# Substitutions in a nanobody against a GYD domain-containing protein

The target is a GYD domain-containing protein from Trebonia sp.: MSTYLYHLVQTPATLAKLIAAPEDRRQTIEPIYKAVGGSVLGFWYGVGGTDVYVLGDLPDDVVATALATRVTSSGAFSSVTTTKLLTVADMLTALGGSAATAAYRAPGEPA

The starting nanobody, numbered sequentially like the target, is: QVQLVESGGGSVQAGGSLRLSCAASGSGFFFVAAGWFRQAPGKEREGVAALNDVLGRTYYADSVKGRFTVSLDNAKNTVYLQMNSLKPEDTALYYCAALLFSVFPDPGGDDDYYWGQGTQVTVSA

Structure prediction before any mutation:
Amino acid sequence: MSTYLYHLVQTPATLAKLIAAPEDRRQTIEPIYKAVGGSVLGFWYGVGGTDVYVLGDLPDDVVATALATRVTSSGAFSSVTTTKLLTVADMLTALGGSAATAAYRAPGEPA
Amino acid sequence: QVQLVESGGGSVQAGGSLRLSCAASGSGFFFVAAGWFRQAPGKEREGVAALNDVLGRTYYADSVKGRFTVSLDNAKNTVYLQMNSLKPEDTALYYCAALLFSVFPDPGGDDDYYWGQGTQVTVSA
């Protein structure tokens, strides 16, 4: 389970459809996240309305990519960017990792 | 808006084969998951076979493993259930269900889950 931020840029066609029939797009995607073993943590629009930001948990990078590629291939967005995020705990481990990095071993080596 | 229409049901003798189809009408969506359920008279509806297209996984009830195959043709927006070595106990009304993600806003979608009306399968001894 990892945390991903999607940044999506809506096309004029998608915005036109939303103006004609406004809907809560967060509610639309929550079943999709559940179906793949994830959950939505947050959903925002950038000021101006063209940018969409979706923060959520997904099982792994492959699932995150599978969703991103299917959404991208749809043509509803001119851009879809996926950012994998570290927790504060992950970052603290990395920052203390001078000793851990020195102990790094290649796959198959004894600990 | 999006409708699931099943076809391919009918009567067949035990040991025979049938292929059920479930066509999703419309455009501007992709399949996340799809599956087949069945209900025999006097029994509860049970899951038969399903796929999750995003996870790349398929699932089968123990009673149909090795005999039934679920598949998806994205070009035709159609989910199939290939049923081989049919038994009288496979007699039921078969339903298609799908989780579709609508790429464009769609005011008609209720949690993006869709159900077909069902197609009858009858297997005689």
């Amino acid at each position: 389970m990892s945390t991903y931020l999607y940044h999506l840029v809506q096309t004029p066609a998608t915005l036109a459809k939303l103006i004609a029939a406004p809907e809560d797009r967060r509610q639309t995607i929550e079943p999709i996240y559940k179906a793949v073993g994830g959950s939505v943590l947050g959903f925002w629009y950038g000021v101006g309305g063209t940018d969409v930001y979706v923060l959520g948990d997904l099982p792994d990078d492959v699932v995150a990519t599978a969703l991103a590629t299917r959404v991208t291939s749809s043509g509803a967005f001119s851009s879809v960017t996926t950012t994998k995020l570290l927790t504060v705990a992950d970052m603290l481990t990395a920052l203390g990792g001078s000793a851990a990095t020195a102990a790094y071993r290649a796959p198959g080596e004894p600990a | 808006q999006v409708q699931l229409v099943e076809s391919g049901g009918g009567s067949v003798q035990a040991g025979g084969s049938l292929r059920l189809s479930c066509a999703a009408s419309g455009s501007g969506f992709f399949f996340v998951a799809a599956g087949w359920f069945r209900q025999a008279p006097g029994k509860e509806r049970e899951g038969v076979a399903a796929l999750n297209d995003v996870l790349g996984r398929t699932y089968y009830a123990d009673s149909v493993k090795g005999r039934f195959t679920v598949s998806l043709d994205n070009a035709k927006n159609t989910v199939y259930l290939q049923m081989n070595s049919l038994k009288p106990e496979d007699t039921a009304l078969y339903y298609c269900a799908a989780l579709l993600f609508s790429v464009f806003p769609d005011p008609g979608g209720d949690d993006d889950y869709y159900w077909g009306q069902g197609t009858q399968v009858t297997v005689s001894a």

Every structure and binding outcome here is predicted by computation, not measured.

## D106T

The binder's Asp106, in CDR3, makes a backbone hydrogen bond to target Glu23. Does D106T make a better or a worse binder?

Prediction: Neither; it stays comparable, and the starting design remains the incumbent, or best so far. Threonine only grazes Glu23, so that bond seems dispensable here.

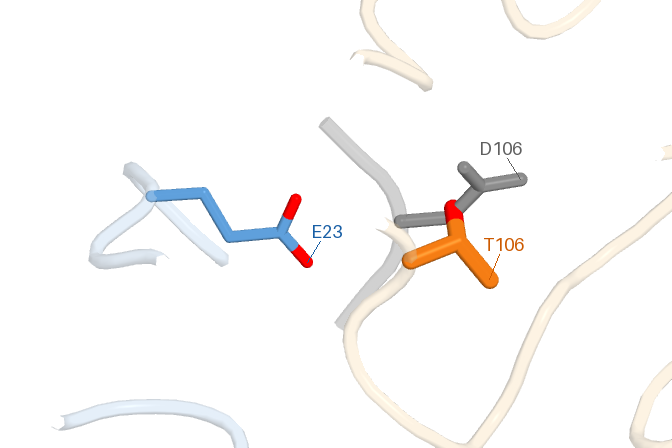
D106T beside target Glu23, with the old side chain gray, the new one orange and target residues blue. Here and below, any dashes link polar atoms that lie close in one sampled model; a bond that most other predictions lack is treated as absent in the text.

## D53P/L55S/S102T/P105R

In CDR2, Asp53 forms a salt bridge and backbone hydrogen bond with target Arg70, while Leu55 touches target Val36 and Val63. In CDR3, Ser102's backbone bonds to target Arg25, and Pro105 meets target Lys17, Leu18 and Glu23. Where does this variant stand against the incumbent?

Prediction: Far behind, with no reliable placement on the target. Losing both a charge pair and a greasy side chain may hurt, but the causes cannot be separated.

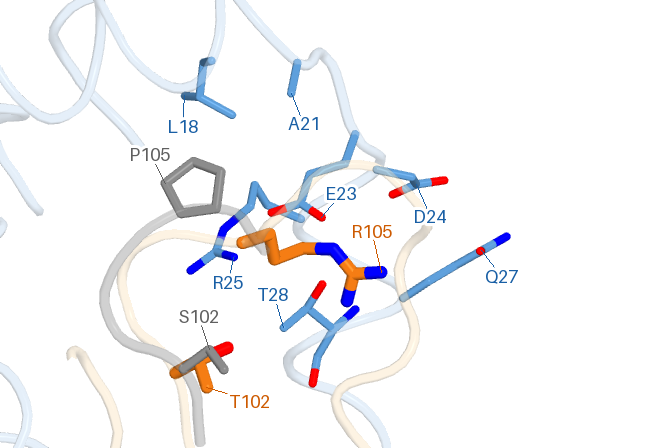
P105R and S102T, overlaid on the earlier pose, near target Leu18, Glu23 and Arg25.

## F101S

Phe101 of CDR3 rests against Thr28, Ile29 and Ile32 on a target helix. How does F101S change affinity?

Prediction: Probably lowers it sharply. No dependable complex emerges. A small polar serine presumably leaves bare the hydrophobic surface that the ring covered.

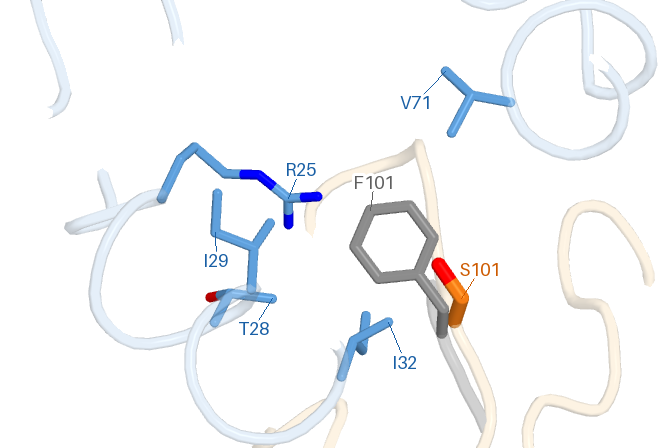
F101S with target Thr28, Ile29 and Ile32.

## F30Y/V32I/D53Y/Y113T

In CDR1, Phe30 lies against target Arg70 and Val71, and Val32 against target Ile32. Asp53 pairs with target Arg70, and CDR3's Tyr113 brushes target Pro31. Is the binder better or worse for these substitutions?

Prediction: Much worse, and its position is uncertain. Added bulk in CDR1 or the missing salt bridge could be responsible.

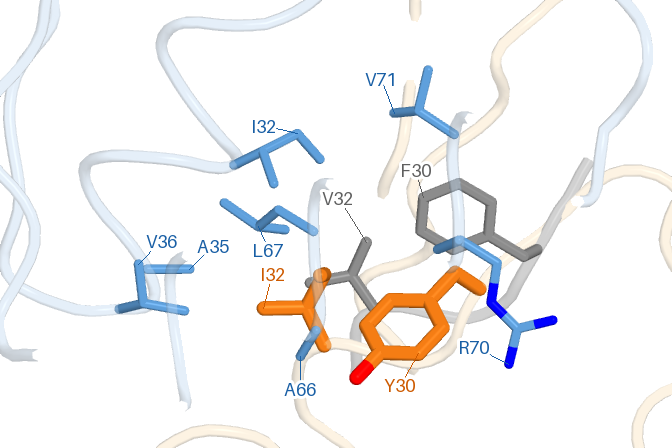
F30Y and V32I near target Ile32, Arg70 and Val71.

## L55P

Leu55 covers Val36 and Val63, which come from separate target helices. Where does L55P rank?

Prediction: Far behind the incumbent, without a trustworthy binding mode. Proline has less reach and restricts the backbone, so it may both uncover the valines and distort CDR2.

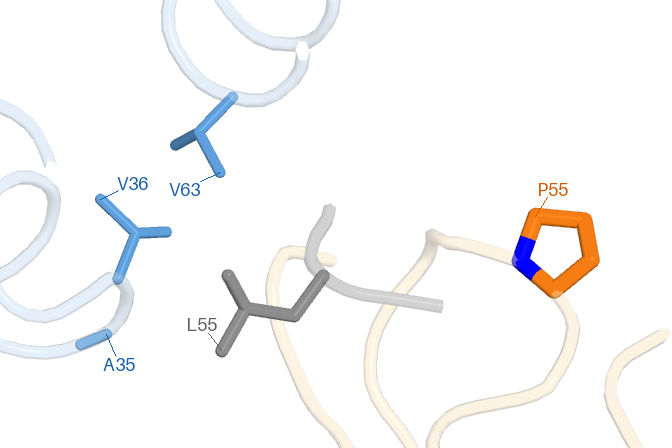
L55P, overlaid on the earlier pose, with target Val36 and Val63.

## L99H

Leu99, early in CDR3, contacts target Ile32. What does L99H do to affinity?

Prediction: Probably reduces it greatly; the model cannot settle on a complex. A polar imidazole is likely a poor partner for isoleucine's hydrocarbon side chain.

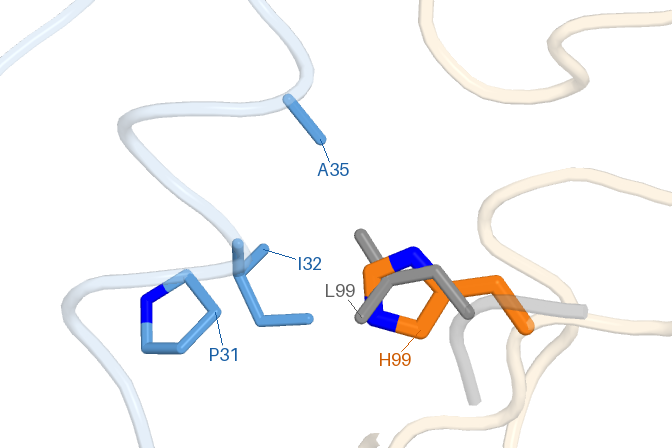
L99H beside target Pro31, Ile32 and Ala35.

## F30W/V54Y/P105Q/D111T

Phe30 touches target Arg70 and Val71, CDR2's Val54 meets target Val36 and Leu67, and Pro105 lies by target Lys17, Leu18 and Glu23. Asp111 of CDR3 has no steady partner. Does this make a better binder or a worse one?

Prediction: A much worse one, with no credible docking. Larger rings at 30 and 54 may crowd the target's helices, though neither is tested alone here.

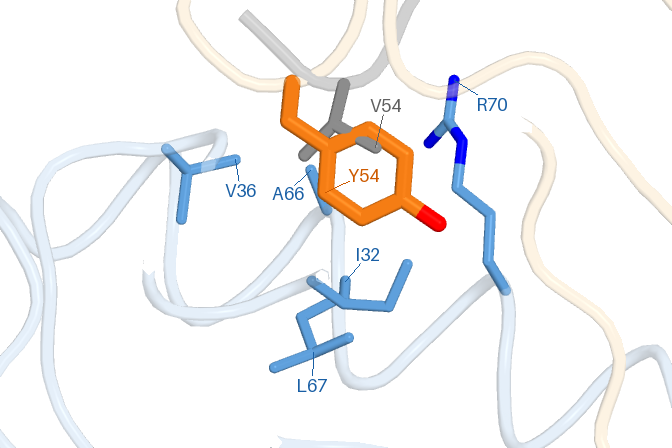
V54Y among target Val36, Leu67 and Arg70.

## D53Y/V54L/L55T/F104Y

Asp53 pairs with target Arg70, while Val54 and Leu55 cover target Val36, Val63 and Leu67. CDR3's Phe104 touches target Lys17 and Ala76. Where does this variant stand?

Prediction: Behind the incumbent. Tyr53 hydrogen-bonds to Arg70 and leans on it, but offers no salt bridge. Leu54 trades Leu67 for target Ala66, Thr55 retains both valines, and Tyr104 keeps its neighbours while adding a backbone bond to target Arg25. The lost charge pair and the more polar residue at 55 are plausible costs.

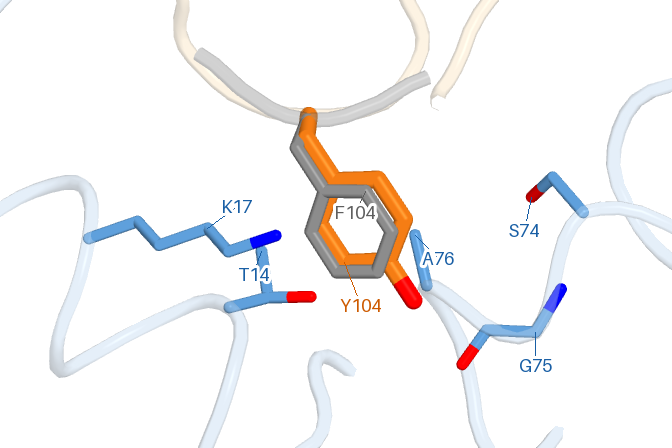
F104Y near target Thr14, Lys17 and Ala76.

## V103G

Val103 of CDR3 touches target Ser74 and Ala76, and its backbone bonds to target Arg25. How does affinity respond to V103G?

Prediction: It probably rises, and this variant becomes the incumbent. Gly103 gives up the side-chain contacts but keeps the backbone bond, while Phe101 exchanges target Thr28 for Val71. Glycine's small size and flexibility may let the loop settle more comfortably.

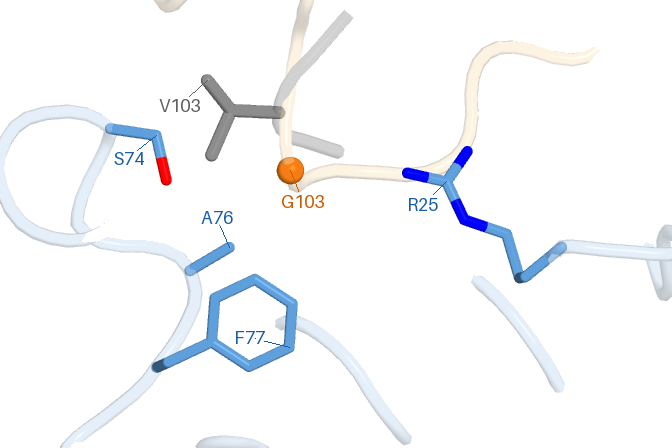
V103G with target Arg25, Ser74 and Ala76.

## F30K/P105V/G109A/D110H

Phe30 contacts target Arg70 and Val71, and Pro105 sits by the target's Lys17 and Leu18. Gly109 and Asp110 in CDR3 make no lasting contact. Better binder or worse?

Prediction: Far worse, with no secure placement. Lysine would put positive charge near Arg70, and losing proline may loosen CDR3; either could contribute.

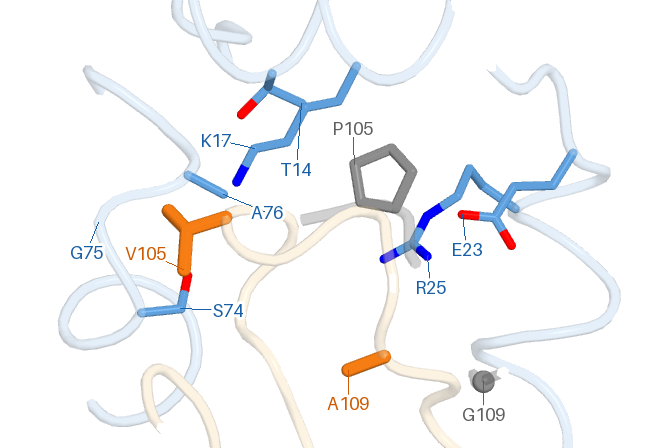
P105V and G109A, overlaid on the earlier pose, near target Lys17, Glu23 and Arg25.

## V54I/F104G/D106T/G108R

Val54 now touches target Val36, Ala66 and Leu67, and Phe104 meets target Thr14, Lys17, Gly75 and Ala76. Asp106's backbone bonds to target Glu23, while Gly108 of CDR3 has no regular partner. Where does the combination rank?

Prediction: Ahead, so all of these substitutions carry forward. Ile54 additionally reaches target Arg70, and Gly104's backbone bonds to target Arg25. Thr106 keeps the Glu23 bond, hydrogen-bonds to Arg25 and touches target Thr28. Arg108 bonds to the backbone of target Gln27. Binder residues Phe101, Pro105 and Asp112 gain target Phe77, Ala21 and Pro31, respectively.

Closer packing and richer hydrogen bonding may both help, but no substitution can claim the credit. D106T, neutral earlier, makes different contacts in this company.

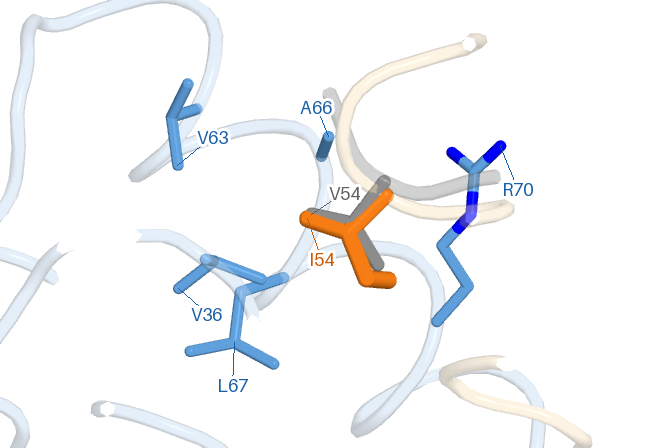
V54I among target Val36, Ala66, Leu67 and Arg70.

## F30L/N52T/I54Y/R108H

Phe30 and Ile54 both touch target Arg70 and nearby hydrophobic residues. CDR2's Asn52 and Arg108 hydrogen-bond to the target backbone at Ala35 and Gln27, respectively. How does this set affect affinity?

Prediction: Probably lowers it steeply, leaving the complex unresolved. Shorter side chains at 52 and 108 may miss their partners, and tyrosine may again be too bulky at 54.

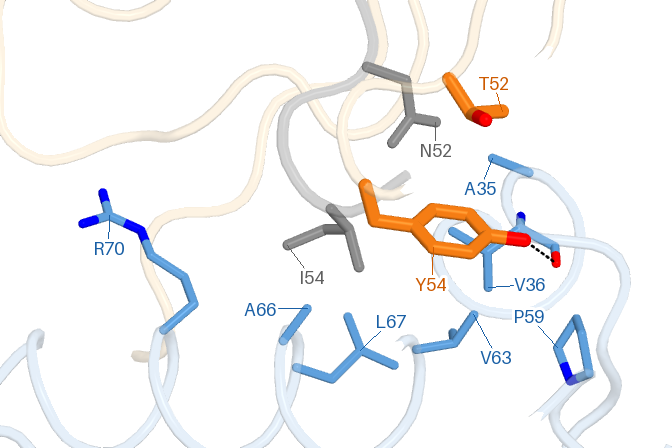
I54Y and N52T near target Ala35, Val36, Leu67 and Arg70.

## L55I

Leu55 still lies across target Val36 and Val63. Does its isomer isoleucine make a better or a worse binder?

Prediction: A worse one. Ile55 touches the same valines, so the contacts do not explain the drop. Branching closer to the backbone may fit less well.

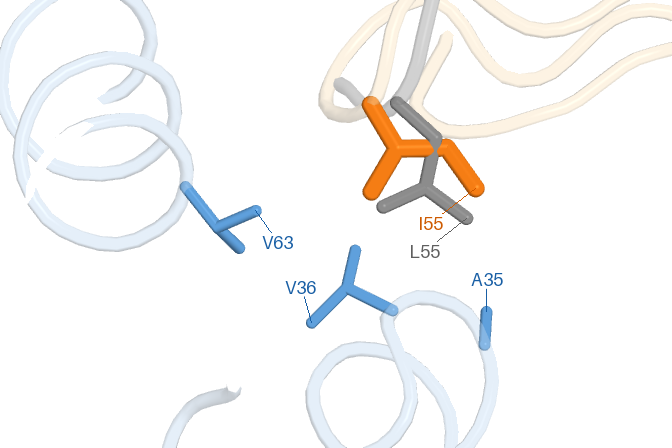
L55I beside target Val36 and Val63.

## G104M

Gly104 engages target Arg25 through its backbone. Where does G104M stand against the incumbent?

Prediction: Behind it. Met104 keeps that bond and adds contact with target Thr14, Lys17 and Ala76. However, Pro105 shifts from target Ala21 to Glu23, and Arg108 lets go of target Gln27. Accommodating a side chain here seems to disturb the rest of the loop.

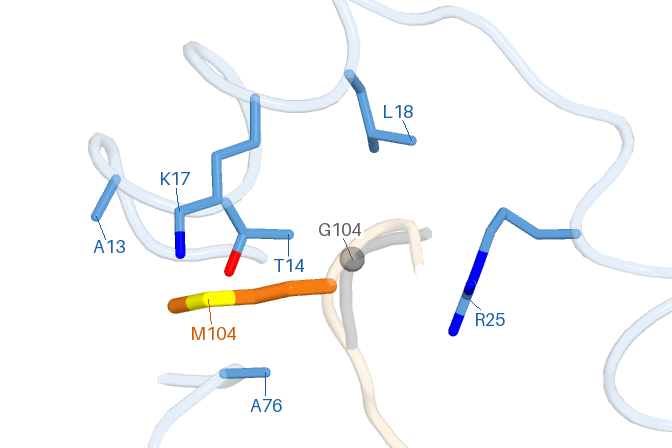
G104M with target Thr14, Lys17, Arg25 and Ala76.

## I54F

Ile54 nestles among target Val36, Ala66, Leu67 and Arg70. How does I54F change affinity?

Prediction: Probably lowers it greatly. Phe54 has the same neighbours, but Leu55 loses target Val63, Phe101 swaps target Phe77 for Ile29, and Ser102 loses its bond to target Arg25. Pro105 picks up target Thr14. The ring may wedge the binder out of position, which would also fit the poor showing of every Tyr54 variant.

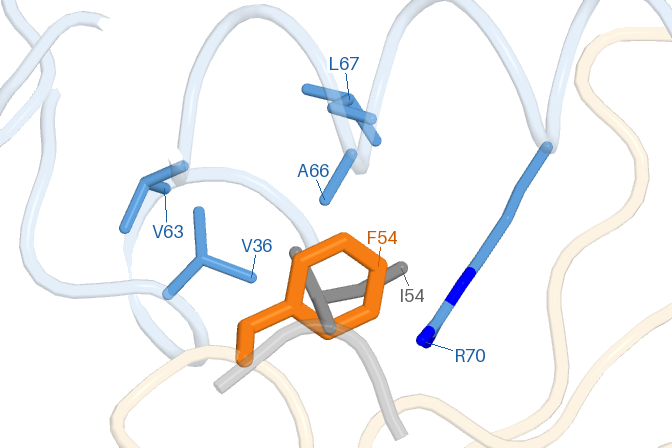
I54F among target Val36, Ala66, Leu67 and Arg70.

## G28D/G103A/G104L/D110E

CDR1's Gly28 skims target Ser74, Gly103 and Gly104 make backbone bonds to target Arg25, and Asp110 has no stable contact. Is the result a better or a worse binder?

Prediction: Worse. Ala103 keeps its bond, but Leu104 loses its own and touches target Ala76. Asp28 and Glu110 find no steady partner. Ile54, Leu55 and Phe101 lose target Ala66, Val63 and Val71, respectively, although Phe101 gains target Thr28 and Ile29, and Pro105 gains target Thr14. Filling in the glycines is a likely cause, though not isolated.

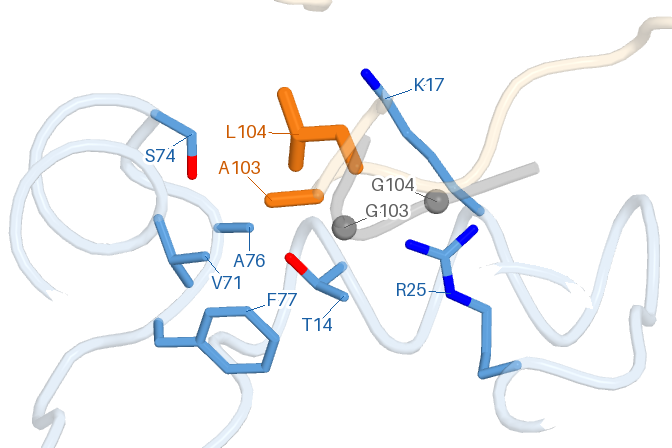
G103A and G104L near target Lys17, Arg25 and Ala76.

## I54Y/G103N/G104D/P105T

Ile54 sits between target Val36 and Leu67, both glycines bond to target Arg25, and Pro105 meets target Lys17, Leu18 and Ala21. Where does this variant fall?

Prediction: Far behind the incumbent, with no convincing bound arrangement. It combines an aromatic at 54 with replacement of CDR3's glycine-glycine-proline stretch, and either might be enough.

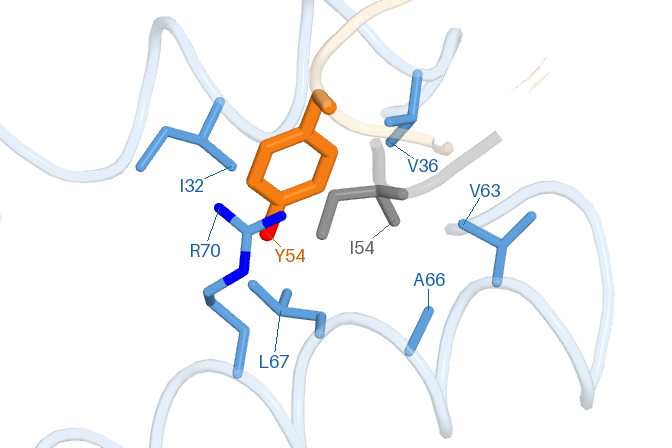
I54Y with target Val36, Ala66, Leu67 and Arg70.

## S102L

Ser102 holds target Arg25 through a backbone hydrogen bond. What happens to affinity with S102L?

Prediction: It probably rises, giving a new incumbent. Leu102 keeps the bond without adding target contacts, while Ile54 loses target Ala66 and Arg108 loses target Gln27. The contacts do not account for the gain; leucine might help shape the loop itself.

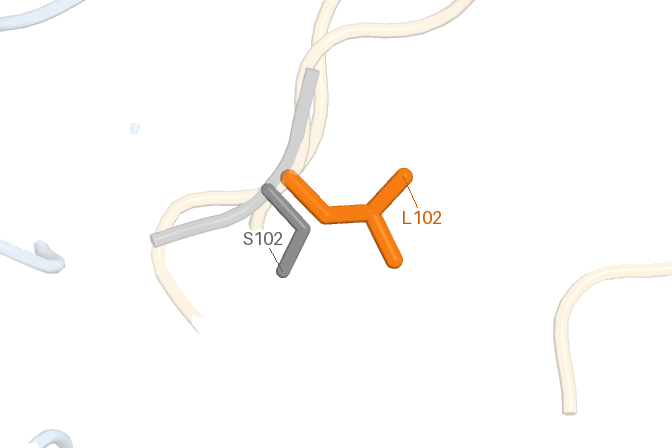
S102L, with no target residue close enough to be drawn.

## F30D

Phe30 rests on target Arg70 and Val71. Does F30D leave a better or a worse binder?

Prediction: A far worse one. Despite its opposite charge, Asp30 makes only glancing contact with Arg70. The binder's Phe31 gains a backbone bond to that arginine and Phe101 moves against it, but Asp53 loses its backbone bond there. Phe101 also leaves target Phe77, and Leu102 releases target Arg25. The ring's broad nonpolar face appears more useful here than a negative charge.

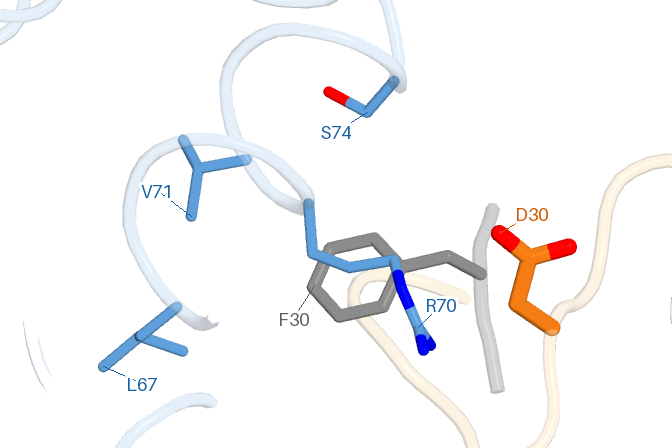
F30D near target Leu67, Arg70 and Val71.

## What the predictions favor

The best design carries V54I/S102L/V103G/F104G/D106T/G108R and is predicted to bind far better than the start, with a confidently modelled interface.

Its sequence is: QVQLVESGGGSVQAGGSLRLSCAASGSGFFFVAAGWFRQAPGKEREGVAALNDILGRTYYADSVKGRFTVSLDNAKNTVYLQMNSLKPEDTALYYCAALLFLGGPTPRGDDDYYWGQGTQVTVSA

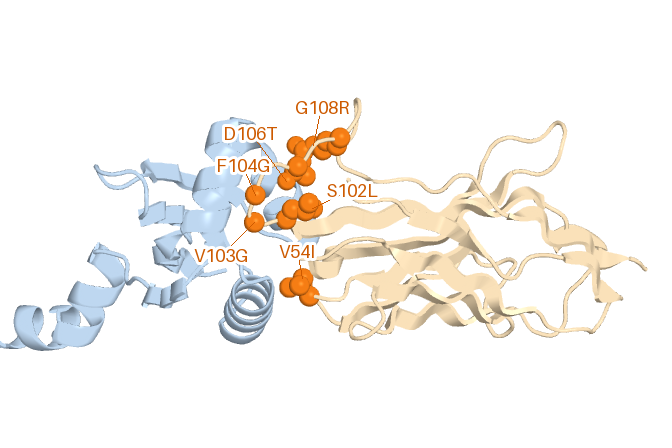
The final complex, with the target pale blue, the binder pale orange and side chains that differ from the start as orange spheres.

Against the target's helices, the predictions favor hydrophobic side chains of particular shapes. Binder Phe30 covers target Arg70 and Val71, Phe101 covers target Ile32, Val71 and Phe77, and Leu99 meets target Pro31 and Ile32. Around target Val36, Val63 and Leu67, they favor isoleucine or valine at binder position 54 and leucine at 55. Asp53's salt bridge to target Arg70 and Asn52's bond to target Ala35 persist, though neither residue was changed alone.

At target Arg25, they favor backbone hydrogen bonds from binder positions 102 to 104, with leucine at 102 and glycine at 103 and 104. Pro105 lies against target Lys17, Leu18 and Ala21, and Thr106 bonds to target Glu23 and Arg25. Arg108 is carried along without a lasting contact.

The predictions argue against polar replacements at binder positions 30, 99 and 101, aromatics at 54, proline or isoleucine at 55, and restoring bulk at 103 or 104. A side chain that touches more of this target can still lower predicted affinity, apparently by displacing its neighbours.